User: A phenylalanine on a loop stands out at this site on high-potential iron-sulfur protein, among small hydrophobic residues and several positive charges. What suits a 79-residue minibinder here?

Target: MTTRRTFIKTTAKLGLIPLLPVSMLSQGAENICTTKITTDDPVAKALRYIEDATQAVRSDKMGVTATDQLCSNCQFYTVSTSDAAWGECKLFQCRLVVGAGWCAGWVPI

Starting binder: SSEDREELIEEVEKLLDLARKMAMEVKKGAKGKSKEELRKEAKKVEKEFAEKIKDAPKLAAEIAMDLIKLLLELIIEKA

Reply: Every structure and binding effect discussed here is computed rather than measured. The binder's helix 1 meets target Ala46, Arg48, Lys61, Met62 and Ala104, while helix 3 covers target Leu47, Phe76 and Leu91. Each trial alters the best design so far, called the working design.

User: Is Val12→Met in binder helix 1 an upgrade over the starting design?

Reply: No, it's a predicted downgrade. Valine rests against target Ala46, whereas the methionine variant has no reliable docked position to explain the loss. Val12 stays.

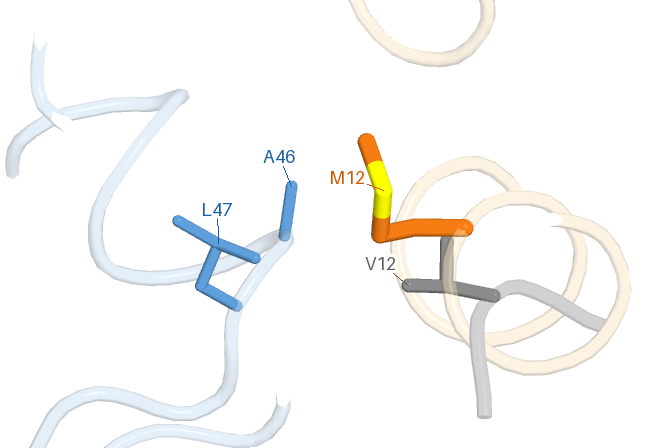
Val12→Met beside target Ala46 and Leu47, with the old side chain gray, the new one orange and target residues blue. Dashes in these pictures mark polar contacts in a single prediction; some don't hold up in repeat predictions, and the text doesn't count them.

User: I only have budget for variants that improve binding. Does Leu67→Trp in helix 3 qualify?

Reply: It doesn't; predicted binding goes down. Leucine lies against target Phe76 and Leu91, and with tryptophan the binder's placement becomes uncertain. The double ring may be too bulky there.

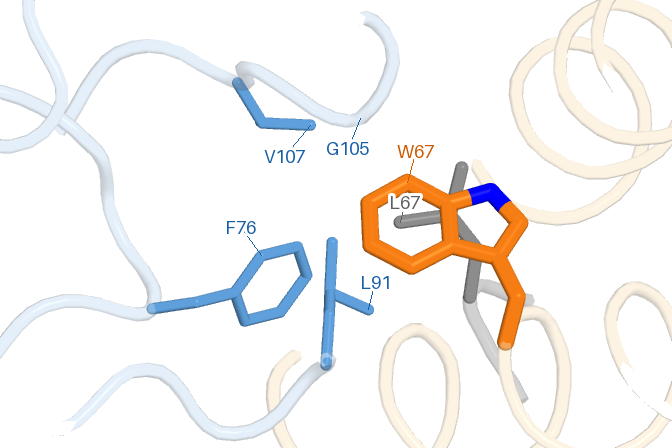
Leu67→Trp among target Phe76, Leu91, Gly105 and Val107.

User: Say we engineer Ile9→Ala into helix 1. Gain, loss, or no real change?

Reply: A predicted gain. Both side chains touch target Arg48, so the smaller one may simply give that arginine more room. Ala9 joins the working design.

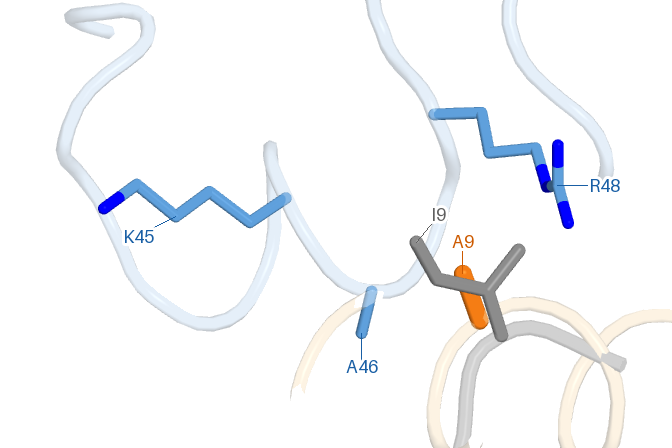
Ile9→Ala near target Lys45, Ala46 and Arg48.

User: Is Glu13→Val with Met24→Gln, both in helix 1, an upgrade?

Reply: No, it's a large predicted downgrade. Binder Glu13 forms a salt bridge with target Arg48, and binder Met24 touches target Met62. The variant finds no dependable arrangement. Valine cannot supply the charge pairing, but either change could contribute.

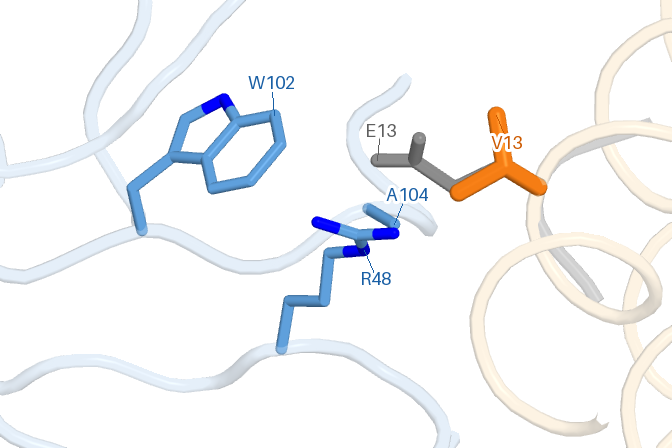
Glu13→Val, laid onto the earlier design's pose, with target Arg48, Trp102 and Ala104.

User: Does Arg20→Glu in helix 1 qualify for my budget?

Reply: It doesn't; predicted binding falls sharply. The arginine lies along target Lys61 and Met62 and hydrogen-bonds to the backbone of target Ala104 and Trp106. Glutamate would remove the like-charge pairing with the lysine but cannot donate those bonds, and no trustworthy complex emerges.

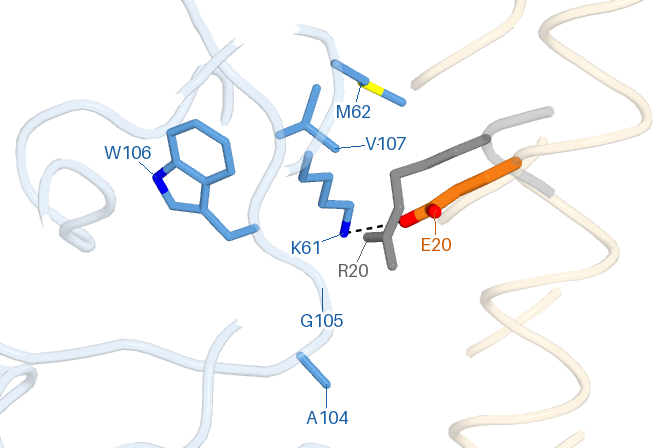
Arg20→Glu with target Lys61, Met62, Ala104 and Trp106.

User: Say we combine Val12→Tyr in helix 1 with Asp66→Tyr in helix 3. Gain or loss?

Reply: No real change is predicted. Binder Tyr12 still touches target Ala46. Where aspartate only grazes target Leu91, binder Tyr66 contacts target Leu91 and Gln93 and hydrogen-bonds to the target's Lys90 backbone. Binder Glu13 gains a salt bridge to target Lys61 but leaves target Ala104. The effects may cancel, and neither change is kept.

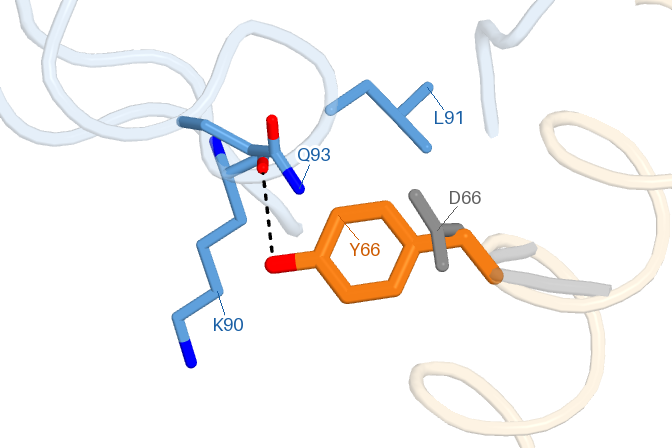
Asp66→Tyr beside target Lys90, Leu91 and Gln93.

User: Is Ile63→Met in helix 3 an upgrade?

Reply: No, it's a large computed downgrade. Isoleucine sits against target Leu47, and the methionine variant cannot be placed with confidence. A compact, branched side chain may fit better than a long, flexible one.

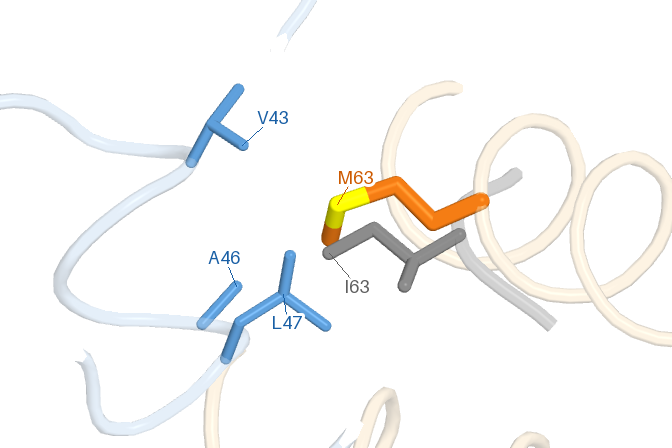
Ile63→Met near target Val43, Ala46 and Leu47.

User: Does Arg20→Met in helix 1, with Leu59→Tyr in helix 3, earn a place in my budget?

Reply: It doesn't; expected binding drops steeply. Methionine cannot reproduce the arginine's hydrogen bonds, and tyrosine adds bulk where leucine meets target Pro42. The resulting structure is too uncertain to interpret, and the two effects cannot be separated.

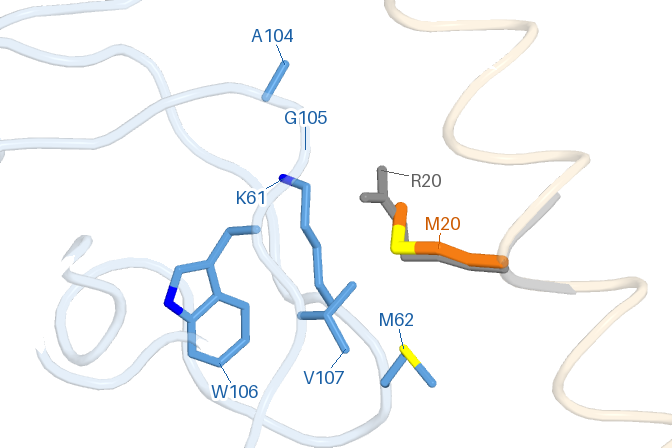
Arg20→Met, laid onto the earlier design's pose, with target Lys61, Met62, Ala104 and Trp106.

User: Say we make Asp66→Arg alone. Gain, loss, or neither?

Reply: A large predicted gain. Aspartate scarcely reaches target Leu91, while arginine lies against target Leu91 and Gln93 and hydrogen-bonds to that leucine's backbone. Its length and donor groups probably suit this loop. Arg66 is carried forward.

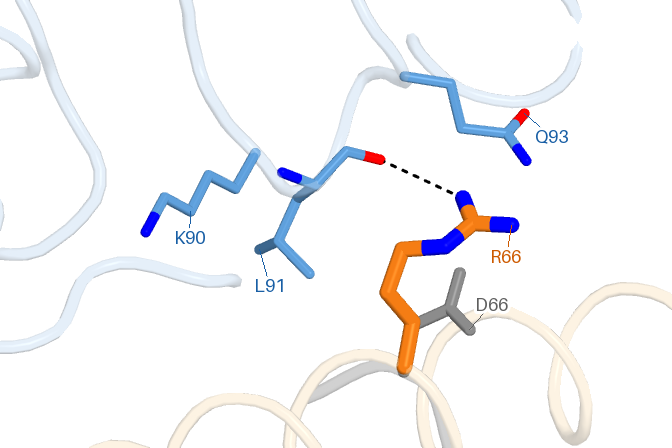
Asp66→Arg beside target Lys90, Leu91 and Gln93.

User: With binder Arg66 in place, is Arg20→Glu an upgrade?

Reply: No, it's a modelled downgrade. Glutamate forms a salt bridge with target Lys61 and still touches target Met62. However, the backbone hydrogen bonds disappear, and binder Met24 loses target Met62. Even with new contacts from binder Glu13 and Arg66, matching the charge apparently does not replace what arginine provides.

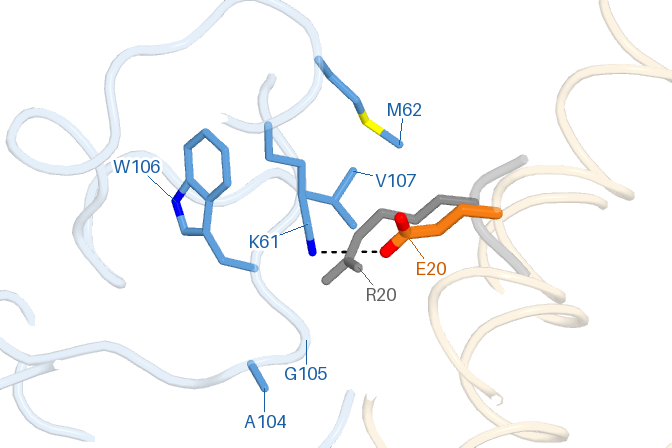
Arg20→Glu among target Lys61, Met62, Ala104 and Trp106.

User: Does Leu70→Pro in helix 3 qualify as an improvement?

Reply: It doesn't; predicted binding is flat. Leucine touches target Phe76, Lys90 and Leu91, and proline keeps only the phenylalanine. Binder Leu67 shifts from target Leu91 to Gly105 and Val107, while binder Leu71 loses its packing. Proline also tends to disrupt helices, so the contacts don't readily explain this tolerance. Leu70 stays.

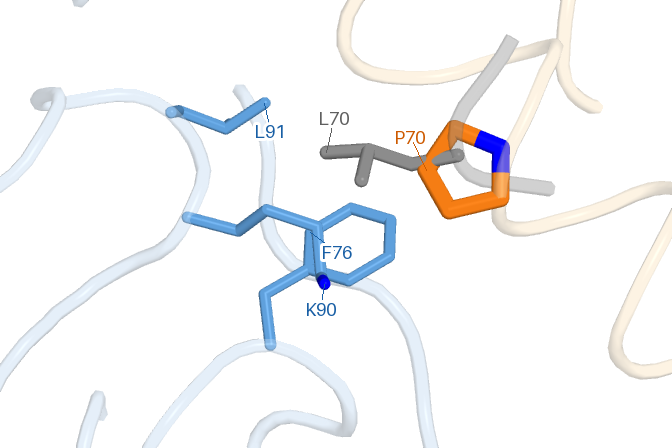
Leu70→Pro against target Phe76, Lys90 and Leu91.

User: Say we engineer Glu13→Val by itself. Which way does binding go?

Reply: A large loss is predicted. In the working design, glutamate bridges to both target Arg48 and Lys61 and touches target Ala104. Valine merely rests against the arginine, which suggests that the negative charge matters here.

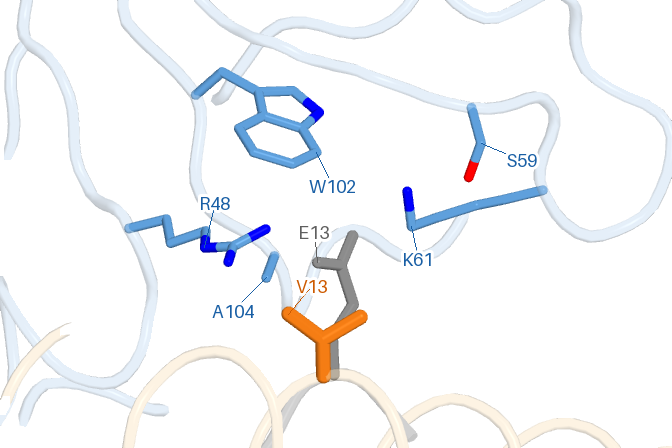
Glu13→Val with target Arg48, Lys61 and Ala104.

User: Is Leu16→Ile in helix 1 an upgrade?

Reply: No, it's a predicted downgrade. Both residues touch target Ala104, and helix 3 even adds contacts with target Gly105 and Phe76, so the contacts don't explain it. Branching nearer the backbone may fit less well.

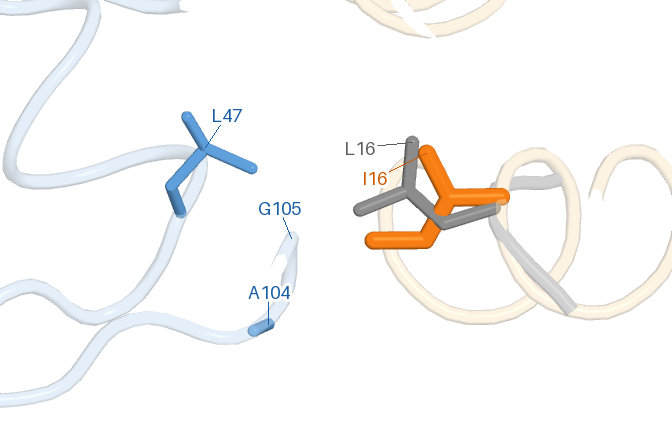
Leu16→Ile near target Leu47, Ala104 and Gly105.

User: Would Leu8→Ser in helix 1 qualify for my budget?

Reply: It wouldn't; computed binding goes down. Leucine only brushes target Ala46, and serine makes no lasting contact. Binder Glu6 also loses its salt bridge to target Arg48, and binder Arg5 leaves target Lys45. The leucine may help position this end of the helix.

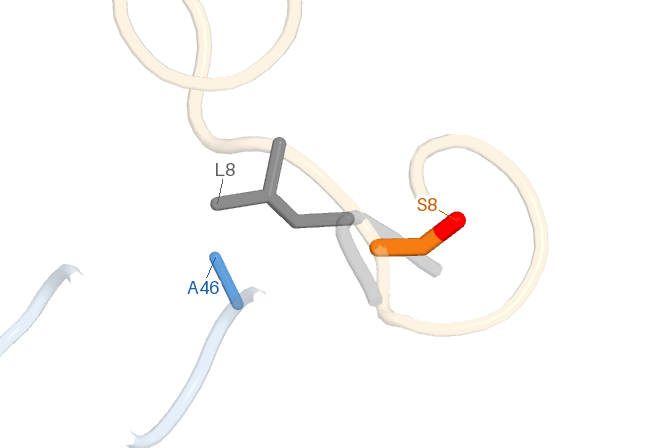
Leu8→Ser beside target Ala46.

User: Say we pair Arg20→Trp with Arg66→Leu. Gain, loss, or no real change?

Reply: A large predicted loss. Tryptophan touches target Met62 and Val107, and leucine still meets target Leu91 and Gln93, but both positions give up their hydrogen bonds to the target backbone. Binder Glu6, Leu16 and Met24 lose contacts too. Neither change can be blamed alone.

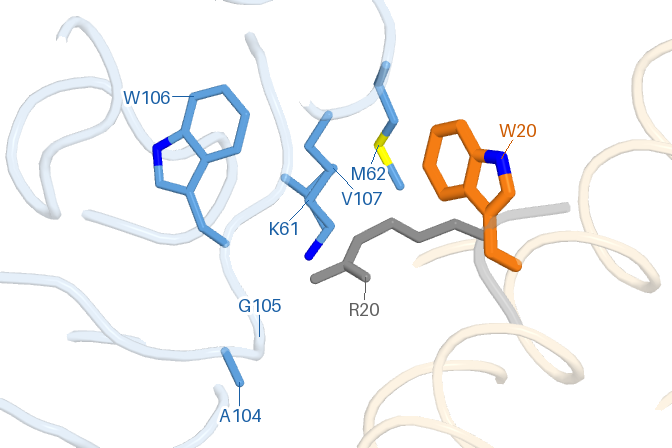
Arg20→Trp with target Lys61, Met62, Trp106 and Val107.

User: Is Leu74→Glu in helix 3 an upgrade?

Reply: No, it's predicted to be a sideways move. Either side chain lies against target Gln75, and an added hydrogen bond from binder Arg66 to target Gln93 brings no evident benefit. The change is not kept.

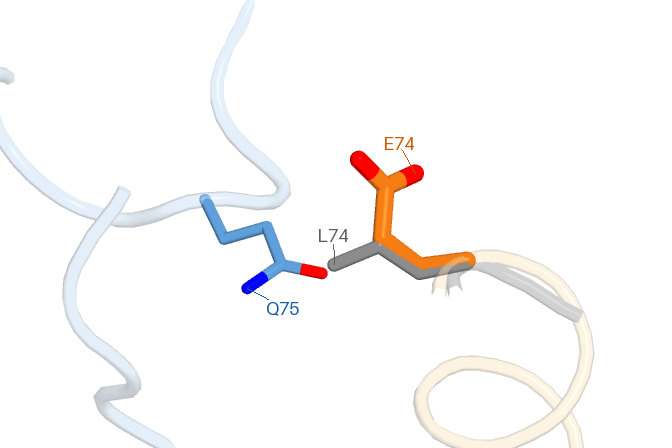
Leu74→Glu beside target Gln75.

User: Does Leu74→Gly qualify for the budget?

Reply: It qualifies; predicted binding goes up. Glycine hardly reaches target Gln75, and binder Glu6 loses its bridge to target Arg48, so the contacts don't account for the gain. Less bulk may let the helix settle more comfortably. Gly74 enters the working design.

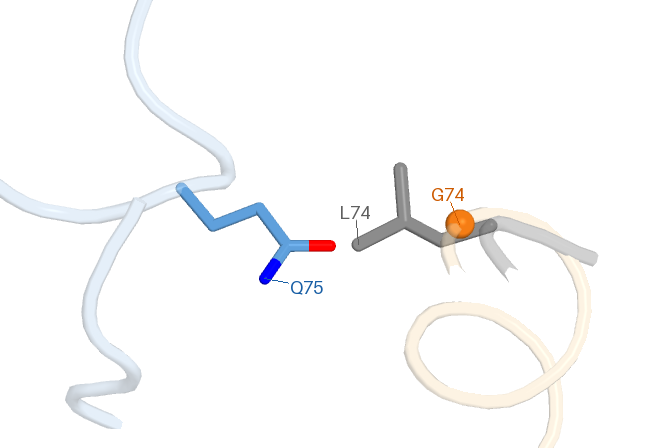
Leu74→Gly beside target Gln75.

User: Say we put Glu13→Met and Leu16→Glu into the binder. Gain or loss?

Reply: A large modelled loss. Methionine only skims target Arg48, without the salt bridge, while the new glutamate brings a charge against nonpolar target Ala104. This fits the Glu13→Val result, though both changes may contribute.

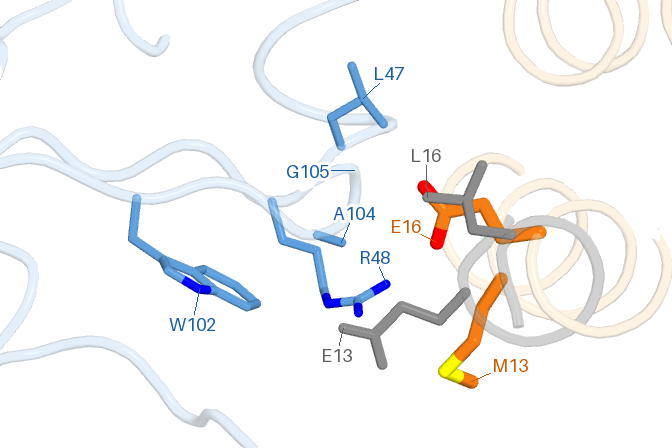
Leu16→Glu and Glu13→Met with target Leu47, Arg48 and Ala104.

User: Is Arg5→Asp in helix 1, together with Leu67→His in helix 3, an upgrade?

Reply: Yes, it's a predicted upgrade. Aspartate replaces a like-charge encounter with target Lys45 by a salt bridge. The leucine by now touches only target Phe76, whereas histidine also reaches target Leu91 and Gly105. Binder Glu6 regains its bridge to target Arg48, although binder Arg20 loses its backbone hydrogen bonds. Both changes are kept, and their separate contributions are unknown.

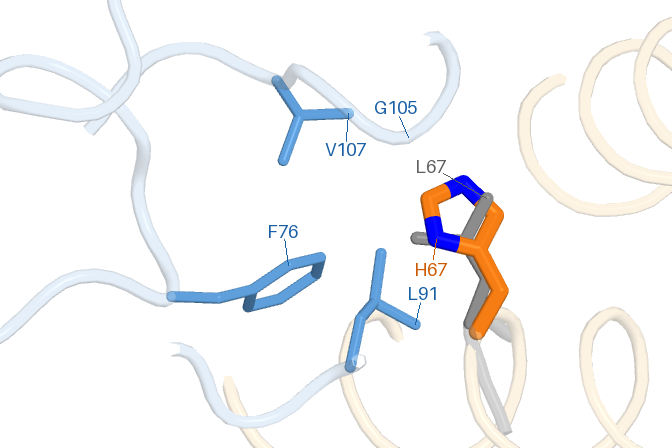
Leu67→His among target Phe76, Leu91, Gly105 and Val107.

User: Which design is best overall?

Reply: The one carrying Arg5→Asp, Ile9→Ala, Asp66→Arg, Leu67→His and Leu74→Gly. It is predicted to bind far better than the start, with a confidently modelled interface.

Its sequence: SSEDDEELAEEVEKLLDLARKMAMEVKKGAKGKSKEELRKEAKKVEKEFAEKIKDAPKLAAEIAMRHIKLLLEGIIEKA

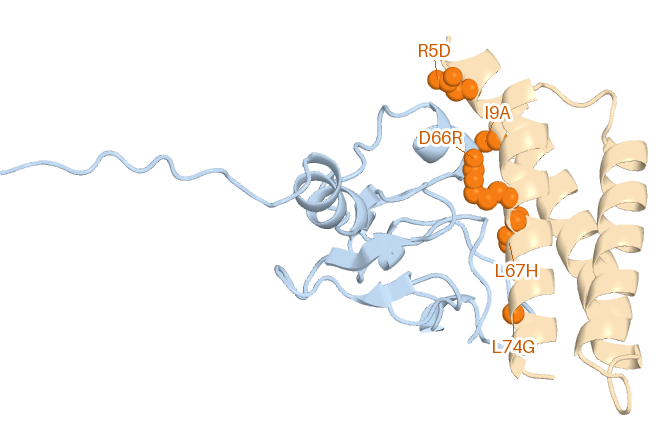
The whole final complex, with the target pale blue, the binder pale orange and side chains that differ from the start as orange spheres.

User: What does this target want from a binder?

Reply: On helix 1, the predictions favor acidic residues facing the target's positive charges. Binder Glu13 against target Arg48 is the best supported, accompanied by binder Glu6, with binder Asp5 opposite target Lys45. They also favor a small alanine at binder position 9, valine at 12, and leucines at 8 and 16. Position 20 does best as arginine, despite nearby target Lys61.

On helix 3, they favor binder Ile63 against target Val43 and Leu47, a long arginine at 66 reaching target Leu91 and Gln93, and glycine at 74. Binder His67, Leu70 and Leu71 gather around target Phe76, though position 70 tolerates proline, and binder Leu59 covers target Pro42.

The predictions argue against removing the binder's charge at 13, reversing it at 20, or placing methionine at 12 or 63 or tryptophan at 67. Extra contacts alone do not reliably improve predicted binding.